User: The target is the cyanophage baseplate Pam3 plug gp18 domain-containing protein.

Target sequence: MIVIPLNSEPNQSLTITLDSVEHSLTIKEAGGSMVMTIVRDGKTIISNTRLLSGTLIVPYTYLEAGNFIFLTDDEEMPYYTKFDRQVLLYVSAAELEQYR

Starting nanobody, numbered sequentially along the chain: AVQLQASGGGFVQPGGSLRLSCAASGFTVSRSSMGWFRQAPGKEREFVSAILRRDGRTYYADSVKGRFTISRDNSKNTVYLQMNSLRAEDTATYYCARFRRLEVGIVASPETVRVWGQGTQVTVSS

Backbone model:
């Protein structure tokens, strides 16, 4: 798994190469929640999708590639003021296979 | 102050058994996903077993399936690892872990851990 570095800011974007594929990640605050946009190899995979904790972020239809999971403590929700202790992880396709 | 106190390690011959205990303080074990990792000298810390908070679903590394059993006792706020049919390759320091919030079985990486316990040494040797 790879930790995706996040700043404690309400809006941020980063470009990162994961499994030799370029990803563009955008995370924004919206109405007390965080939303995420993922562009993989120039294709939008999700757009302004509410960020939840403890579940895989990318829909099941993209199983041939890696996925993301956001982890918080207990019942707290993802929120930028807490990104210093909350974590966004990338899980490779090979690693996902091990959890089936 | 959240703390995890692991105990029950020791020396054992191949084929023997040990039971590790992880006593938790500062939180309720049944409301957290809990697990065990191990680290042999010169190796990275590796996943052994987990028990999920919600439904108590259990997961095991392939190398320990059928030999190790994770369980919990809510009245003692304690998690256990029963280790049977021990092999020399099971020699390691064993760490109790409190996971971050997980709704799926993605437990095999140290990055999913919120709190580490202190280790207890298990040595399997003739």
């Amino acid at each position: 798994m790879i930790v995706i570095p996040l700043n404690s800011e309400p809006n941020q974007s980063l470009t990162i190469t994961l499994d030799s594929v370029e990803h563009s990640l955008t995370i924004k605050e919206a109405g007390g929640s965080m939303v995420m946009t993922i562009v993989r190899d120039g294709k939008t995979i999700i757009s302004n999708t509410r960020l939840l904790s403890g579940t895989l972020i990318v829909p099941y239809t993209y199983l041939e590639a890696g996925n993301f999971i956001f982890l918080t403590d207990d019942e707290e929700m993802p929120y930028y003021t807490k990104f210093d202790r909350q974590v966004l992880l990338y899980v490779s396709a090979a690693e996902l296979e091990q959890y089936r | 102050a959240v703390q995890l106190q692991a105990s029950g390690g020791g020396f054992v011959q191949p084929g023997g058994s040990l039971r590790l205990s992880c006593a938790a303080s500062g939180f309720t074990v049944s409301r957290s996903s809990m697990g065990w990792f191990r680290q042999a000298p010169g190796k990275e810390r590796e996943f052994v077993s987990a028990i999920l908070r919600r439904d108590g679903r259990t997961y095991y590394a392939d190398s320990v399936k059928g030999r190790f059993t994770i369980s919990r006792d809510n009245s003692k706020n304690t998690v256990y690892l029963q280790m049977n049919s021990l092999r020399a390759e099971d020699t390691a320091t064993y760490y109790c872990a409190r996971f971050r919030r997980l709704e799926v079985g993605i437990v095999a990486s140290p990055e999913t851990v919120r709190v580490w316990g202190q280790g207890t040494q298990v040595t399997v040797s003739s």

Model: All structures and outcomes here are computed predictions, not measurements.

User: The first round changes the binder's CDR3 loop, V to E at position 107 and S to L at position 109. What happens?

Model: The pair is predicted to bind worse, so the starting design remains the current lead. L109 rests against target M1 as serine did, and E107, like valine, only grazes the target. Meanwhile, binder I106 loses target L56, and binder T112 loses target M1.

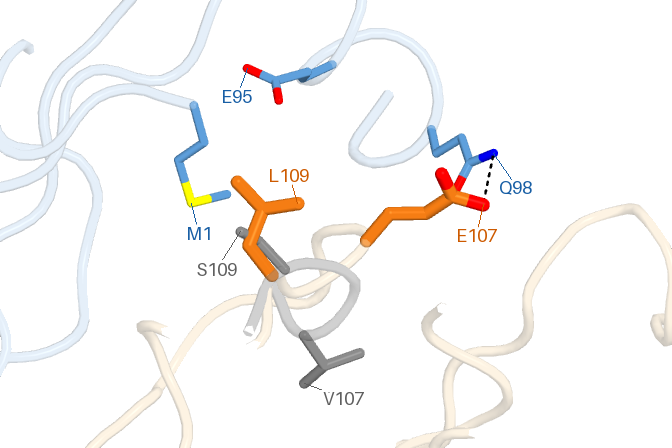
V to E at position 107 and S to L at position 109 near target M1, E95 and Q98, with old side chains gray, new ones orange and target residues blue. Throughout, dashed lines are the polar contacts of just the one model drawn; the text goes by what most predictions agree on, which may be fewer bonds.

User: What about A to F at position 108?

Model: Computed binding is about unchanged, and alanine stays. A108 lies against target Y99 and makes a backbone hydrogen bond to it, whereas the ring hardly meets it. Contacts gained and lost elsewhere may cancel out.

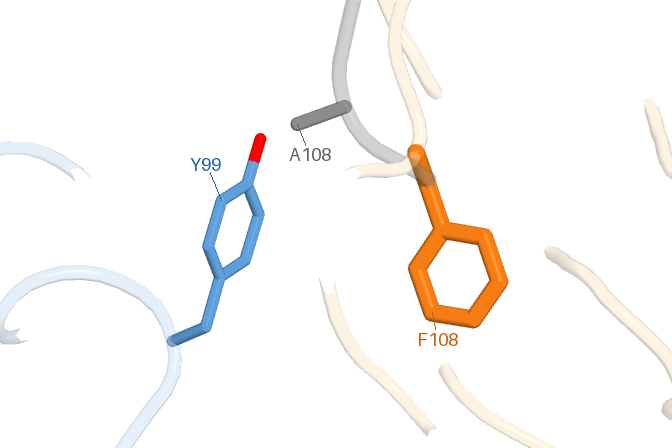
A to F at position 108 beside target Y99.

User: And I to F at position 106?

Model: Computed binding goes down sharply, so the mutation is dropped. I106 nestles among target M1, L56, V91 and Y99, a hydrophobic group suited to its branched side chain. The mutant cannot be placed reliably on the target, leaving no new contacts to interpret.

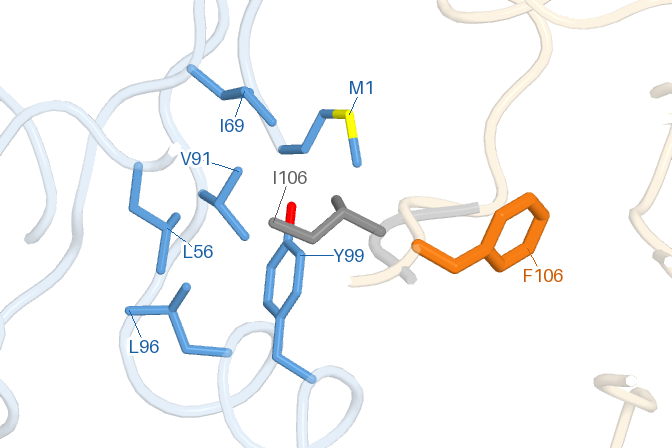
I to F at position 106 among target M1, L56, V91 and Y99.

User: How does R to Y at position 101 fare?

Model: It is predicted to bind better and becomes the current lead. Tyrosine gives up arginine's salt bridge to target E75 but keeps the backbone hydrogen bond with target T72, and its packing spreads from target S53 to G54, D74 and E75. Covering this loop with a broad ring seems worth more than pairing with its charge.

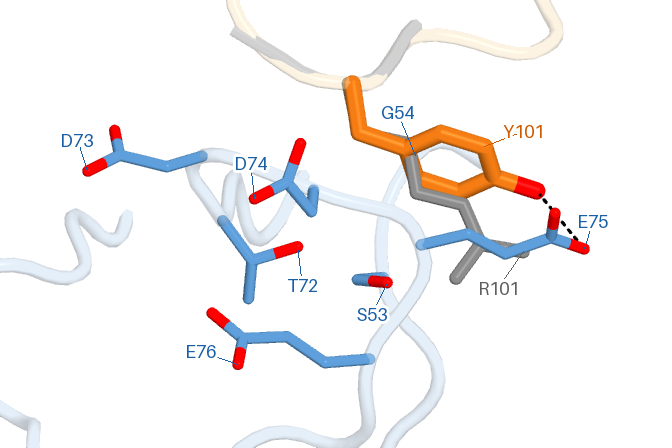
R to Y at position 101 with target S53, G54, T72, D74 and E75.

User: What does V to Y at position 104 do?

Model: The design is far less likely to bind, by the model, so valine stays. V104 skims target G54 and I69, and tyrosine skims only G54. Binder I106 also loses target M1 and I69, suggesting that the added bulk disturbs the neighboring loop.

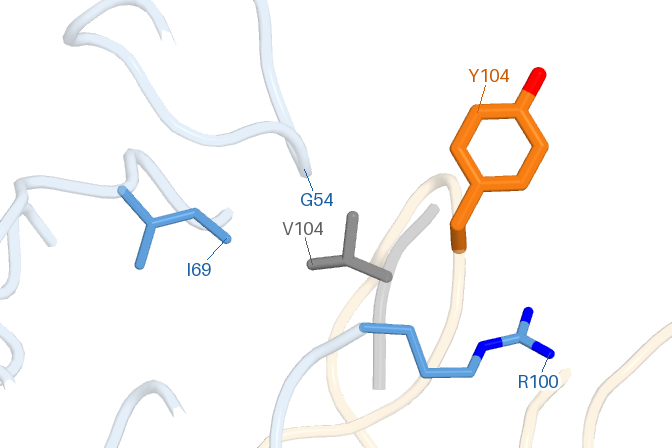
V to Y at position 104 near target G54, I69 and R100.

User: With Y101 in the binder, what about I to F at position 106?

Model: It is predicted to bind much worse and is set aside. Isoleucine sits against target M1, I69 and Y99, while phenylalanine just brushes Y99. In this version of the loop, the ring apparently cannot replace that packing.

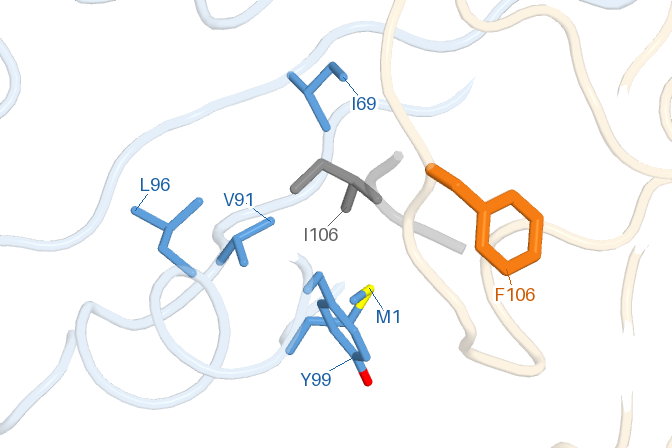
I to F at position 106 with target M1, I69 and Y99.

User: Next come R to Y at position 100 and L to F at position 102.

Model: Computed binding goes up, and both join the current lead. Binder Y100 keeps arginine's packing with target L71 and V87 and adds T72, giving up a salt bridge to target D73 and a hydrogen bond to the target's R85 backbone. Binder R98 and R114 now pair with D73 instead. F102 keeps leucine's contact with target L71 and adds G54. Rings plausibly suit this partly hydrophobic surface, though neither mutation can be credited alone.

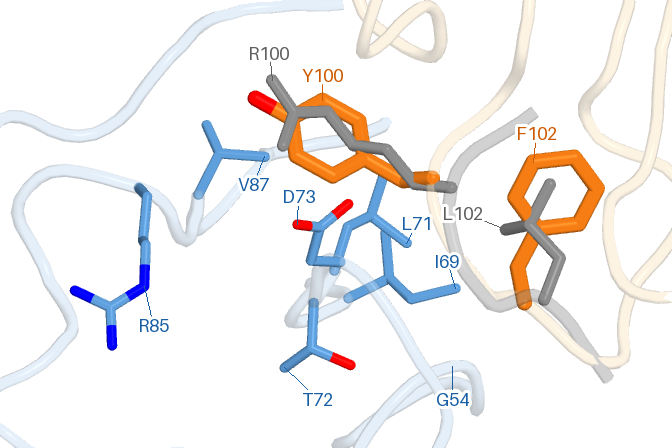
R to Y at position 100 and L to F at position 102 near target G54, L71, T72 and V87.

User: What about Y to R at position 100 with Y to F at position 101?

Model: This is predicted to bind worse, so both tyrosines stay. Binder R100 regains its links to target D73 and R85 but lacks tyrosine's contact with T72, and binder R98 loses its bridge to D73. F101 keeps the same partners as Y101. The cost could come from the arginine, the missing hydroxyl at 101, or both.

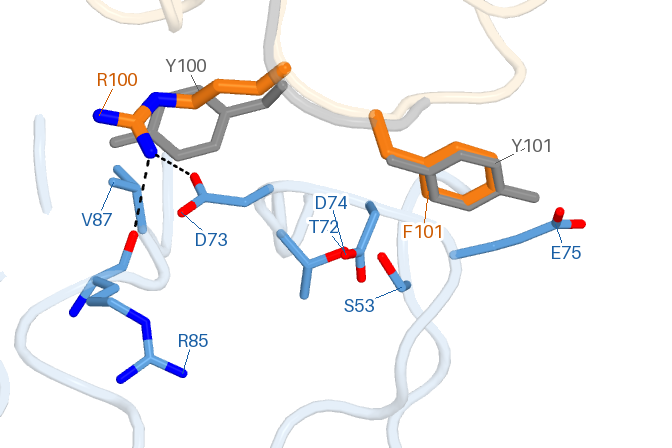
Y to R at position 100 and Y to F at position 101 near target T72, D73, E75 and R85.

User: And I to W at position 106 with A to F at position 108?

Model: Computed binding holds about level, and neither is kept. W106 retains isoleucine's contact with target I69 but not Y99, and F108 meets Y99 more faintly than alanine did. Binder V107 picks up target M1 and Y99, which may compensate.

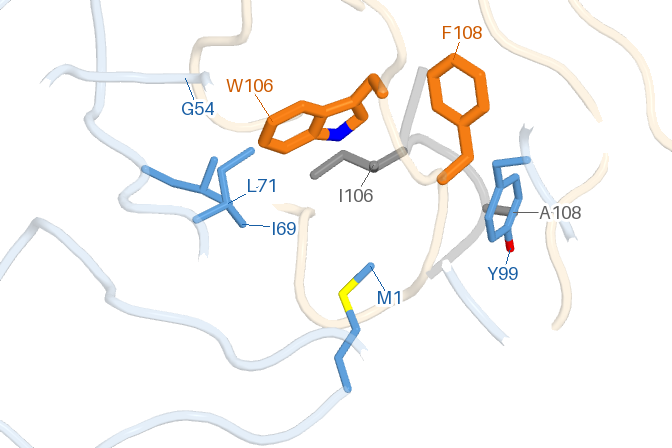
I to W at position 106 and A to F at position 108 near target M1, I69 and Y99.

User: What comes of G to P at position 105 with I to F at position 106?

Model: The design is about as likely to bind, by the model, so the current lead stands. Glycine only grazed target Y99, whereas proline settles against target L56. F106 loses isoleucine's packing with target I69 and scarcely reaches Y99, so the gain and loss may balance.

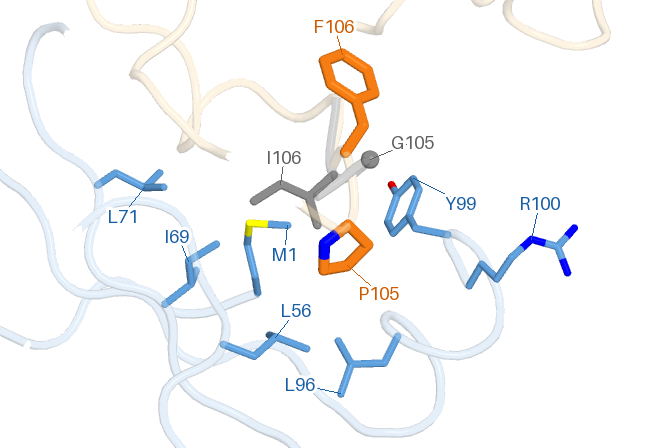
G to P at position 105 and I to F at position 106 near target L56, I69 and Y99.

User: How about Y to L at position 101?

Model: Computed binding goes down, and tyrosine stays. Leucine keeps the backbone hydrogen bond with target T72 and the contact with D74, but loses target S53, G54 and E75. This supports the idea that the position benefits from a ring's breadth, beyond simple hydrophobicity.

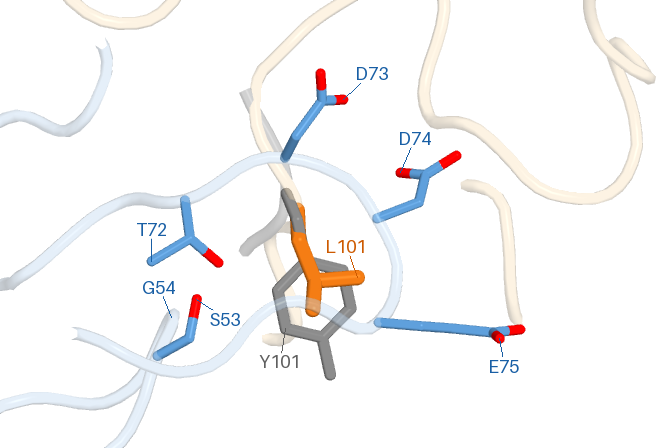
Y to L at position 101 with target S53, G54, T72, D74 and E75.

User: What about F to W at position 102 and R to D at position 114?

Model: The pair is predicted to bind worse and is discarded. W102 holds target L71 and trades G54 for I69. At binder position 114, a salt bridge with target D73 gives way to two nearby negative charges. Repulsion is a plausible cause, but this round cannot separate it from tryptophan's effect.

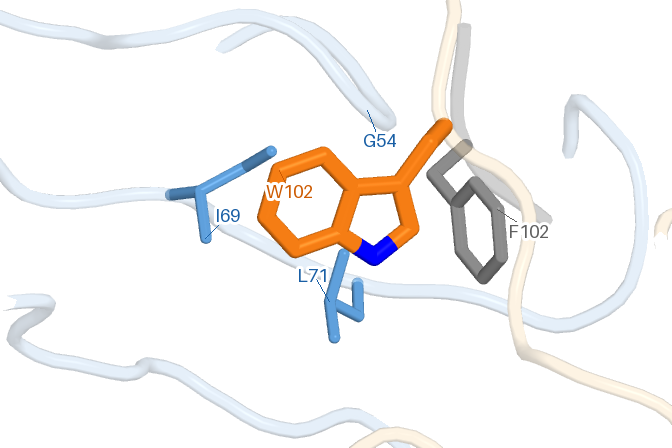
F to W at position 102 beside target G54, I69 and L71.

User: And G to V at position 105 with A to V at position 108?

Model: Predicted binding is much the same, so neither carries forward. V105 brushes target Y99 as glycine did, and V108 leans on it as alanine did. The extra carbons find no new partners.

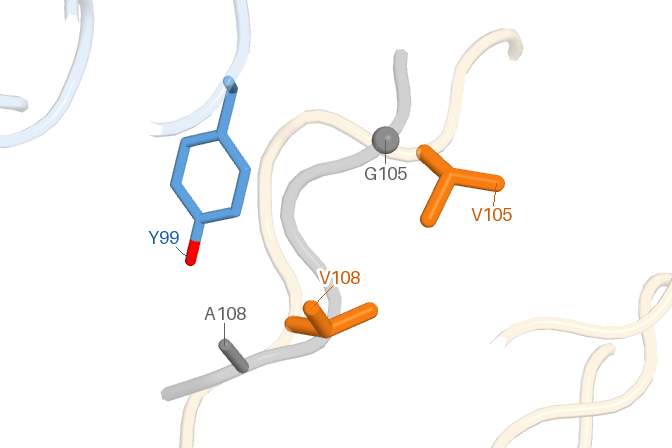
G to V at position 105 and A to V at position 108 beside target Y99.

User: What does I to F at position 106 do alone on the current lead?

Model: It is predicted to bind far better and becomes the current lead. Isoleucine's packing with target I69 and Y99 gives way to a hydrogen bond between the backbones of binder F106 and target R100. Binder Y59, in CDR2, also meets target R100, and binder F102 reaches target I69. This suggests a rearranged interface more than a pocket for the new ring. The same mutation lowers computed binding sharply before the binder has Y100 and F102, so its value depends on one or both.

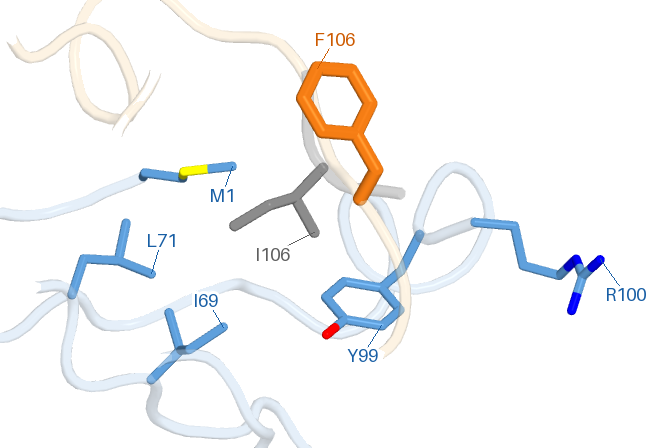
I to F at position 106 with target I69, Y99 and R100.

User: What happens with F to G at position 102?

Model: Computed binding goes down steeply, so phenylalanine stays. Its ring lies against target I69, L71 and Y99, while glycine makes only glancing contact with G54 and L71. The backbone bonds from binder V104 and F106 to target Y99 and R100 also vanish, suggesting that the ring supports the surrounding loop.

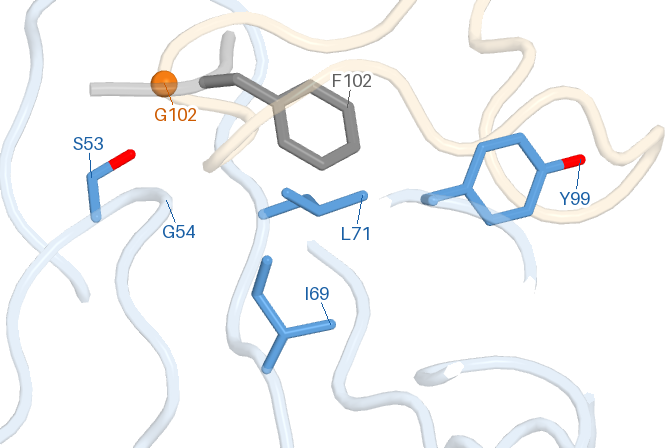
F to G at position 102 with target G54, I69, L71 and Y99.

User: And G to L at position 105?

Model: The design is less likely to bind, by the model, and glycine stays. Leucine packs against target L56 and Y99, where glycine only skimmed Y99 and R100. However, binder E103 and V104 lose contacts with target G54, and binder Y59 loses target R100. The local gain appears to cost a better fit elsewhere.

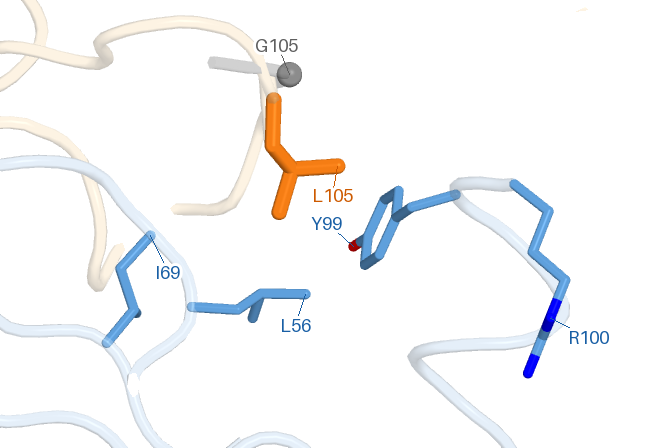
G to L at position 105 near target L56, Y99 and R100.

User: How does F to E at position 106 fare?

Model: It is predicted to bind much worse, so F106 is retained. Glutamate could in principle pair with target R100, yet it hardly reaches it, and the backbone hydrogen bond is gone. Binder Y59 and F102 lose target R100 and I69, respectively. The side chain may matter through how it positions the backbone.

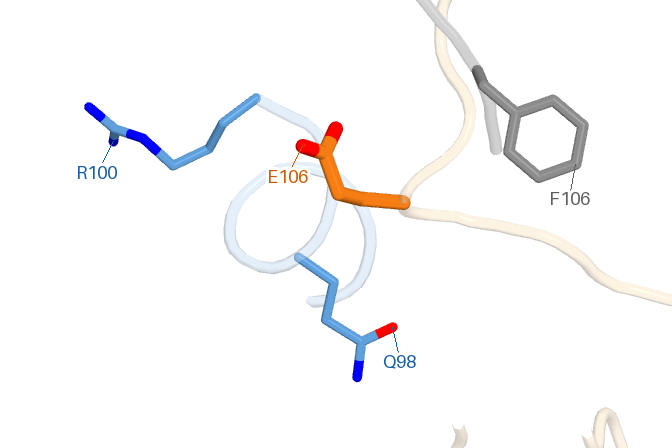
F to E at position 106 near target Q98 and R100, with the old binder laid onto the new pose.

User: What about R to G at position 57 with Y to E at position 101?

Model: Computed binding goes down a long way, and both are dropped. Binder R57, in CDR2, only grazed target R100, and glycine has no stable contact. E101 loses tyrosine's packing and the backbone bond with target T72. An acid probably fits poorly beside target D74 and E75, though the two mutations are not tested separately.

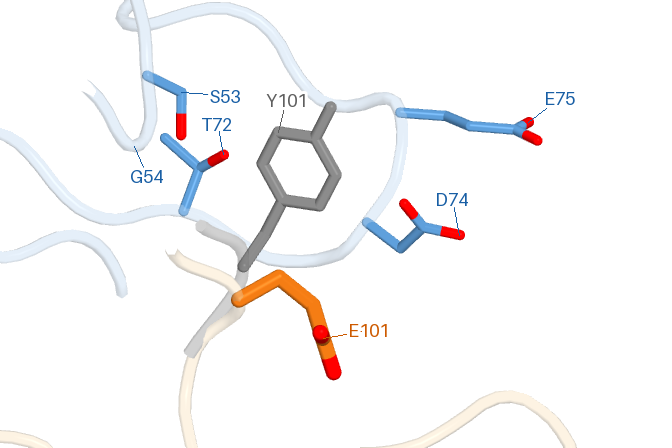
Y to E at position 101 with target S53, T72, D74 and E75.

User: And R to Y at position 98 with F to Q at position 102?

Model: The pair is far less likely to bind, by the model, so the current lead stands. Binder Y98 offers target D73 a hydrogen bond in place of a salt bridge. Polar Q102 loses the ring's packing with target I69, L71 and Y99. That echoes the glycine result, although either mutation could contribute.

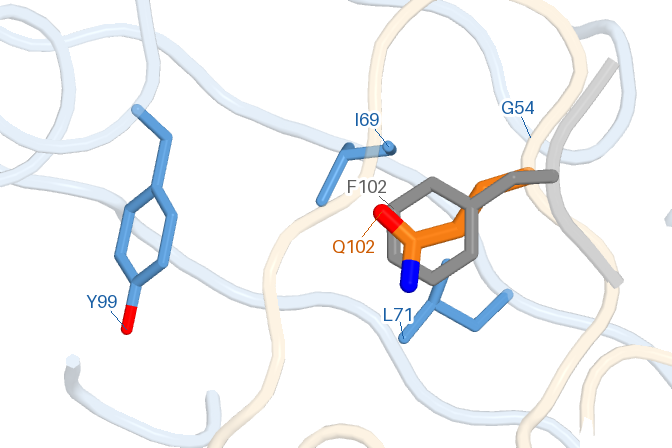
F to Q at position 102 with target G54, I69, L71 and Y99.

User: Which design is best overall?

Model: It carries R to Y at position 100, R to Y at position 101, L to F at position 102 and I to F at position 106. It is predicted to bind far better than the start, with a confidently modelled interface.

Final sequence: AVQLQASGGGFVQPGGSLRLSCAASGFTVSRSSMGWFRQAPGKEREFVSAILRRDGRTYYADSVKGRFTISRDNSKNTVYLQMNSLRAEDTATYYCARFYYFEVGFVASPETVRVWGQGTQVTVSS

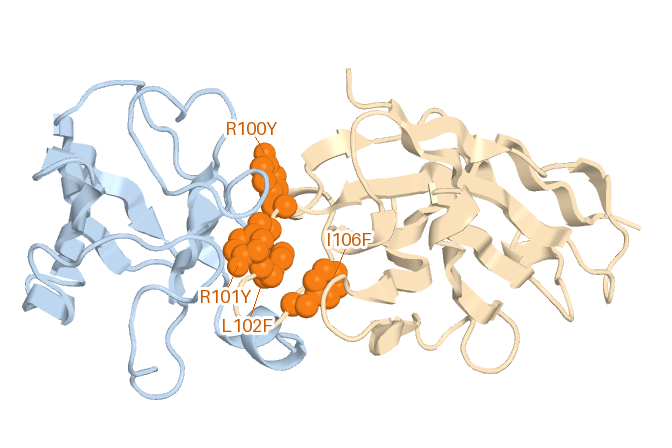
The whole final complex, with the target pale blue, the binder pale orange and side chains that differ from the start as orange spheres.

User: What does this target want from a binder?

Model: The predictions favor three consecutive aromatic residues in the binder's CDR3: Y100 against target L71, T72 and V87, Y101 across target S53, D74 and E75, and F102 on target I69, L71 and Y99. With those present, they also favor F106, whose backbone bonds to target R100.

Around this core, the favored design keeps backbone hydrogen bonds to target G54 and T72, positive binder R98 and R114 beside target D73, and binder V107, S109, E111 and T112 against target M1.

The predictions argue against glycine at binder position 102, leucine at 101 or 105, tyrosine at 104 and glutamate at 106. Less directly, from paired mutations, they also disfavor a polar side chain at 102 and acids at 101 or 114, which face the target's acidic loop.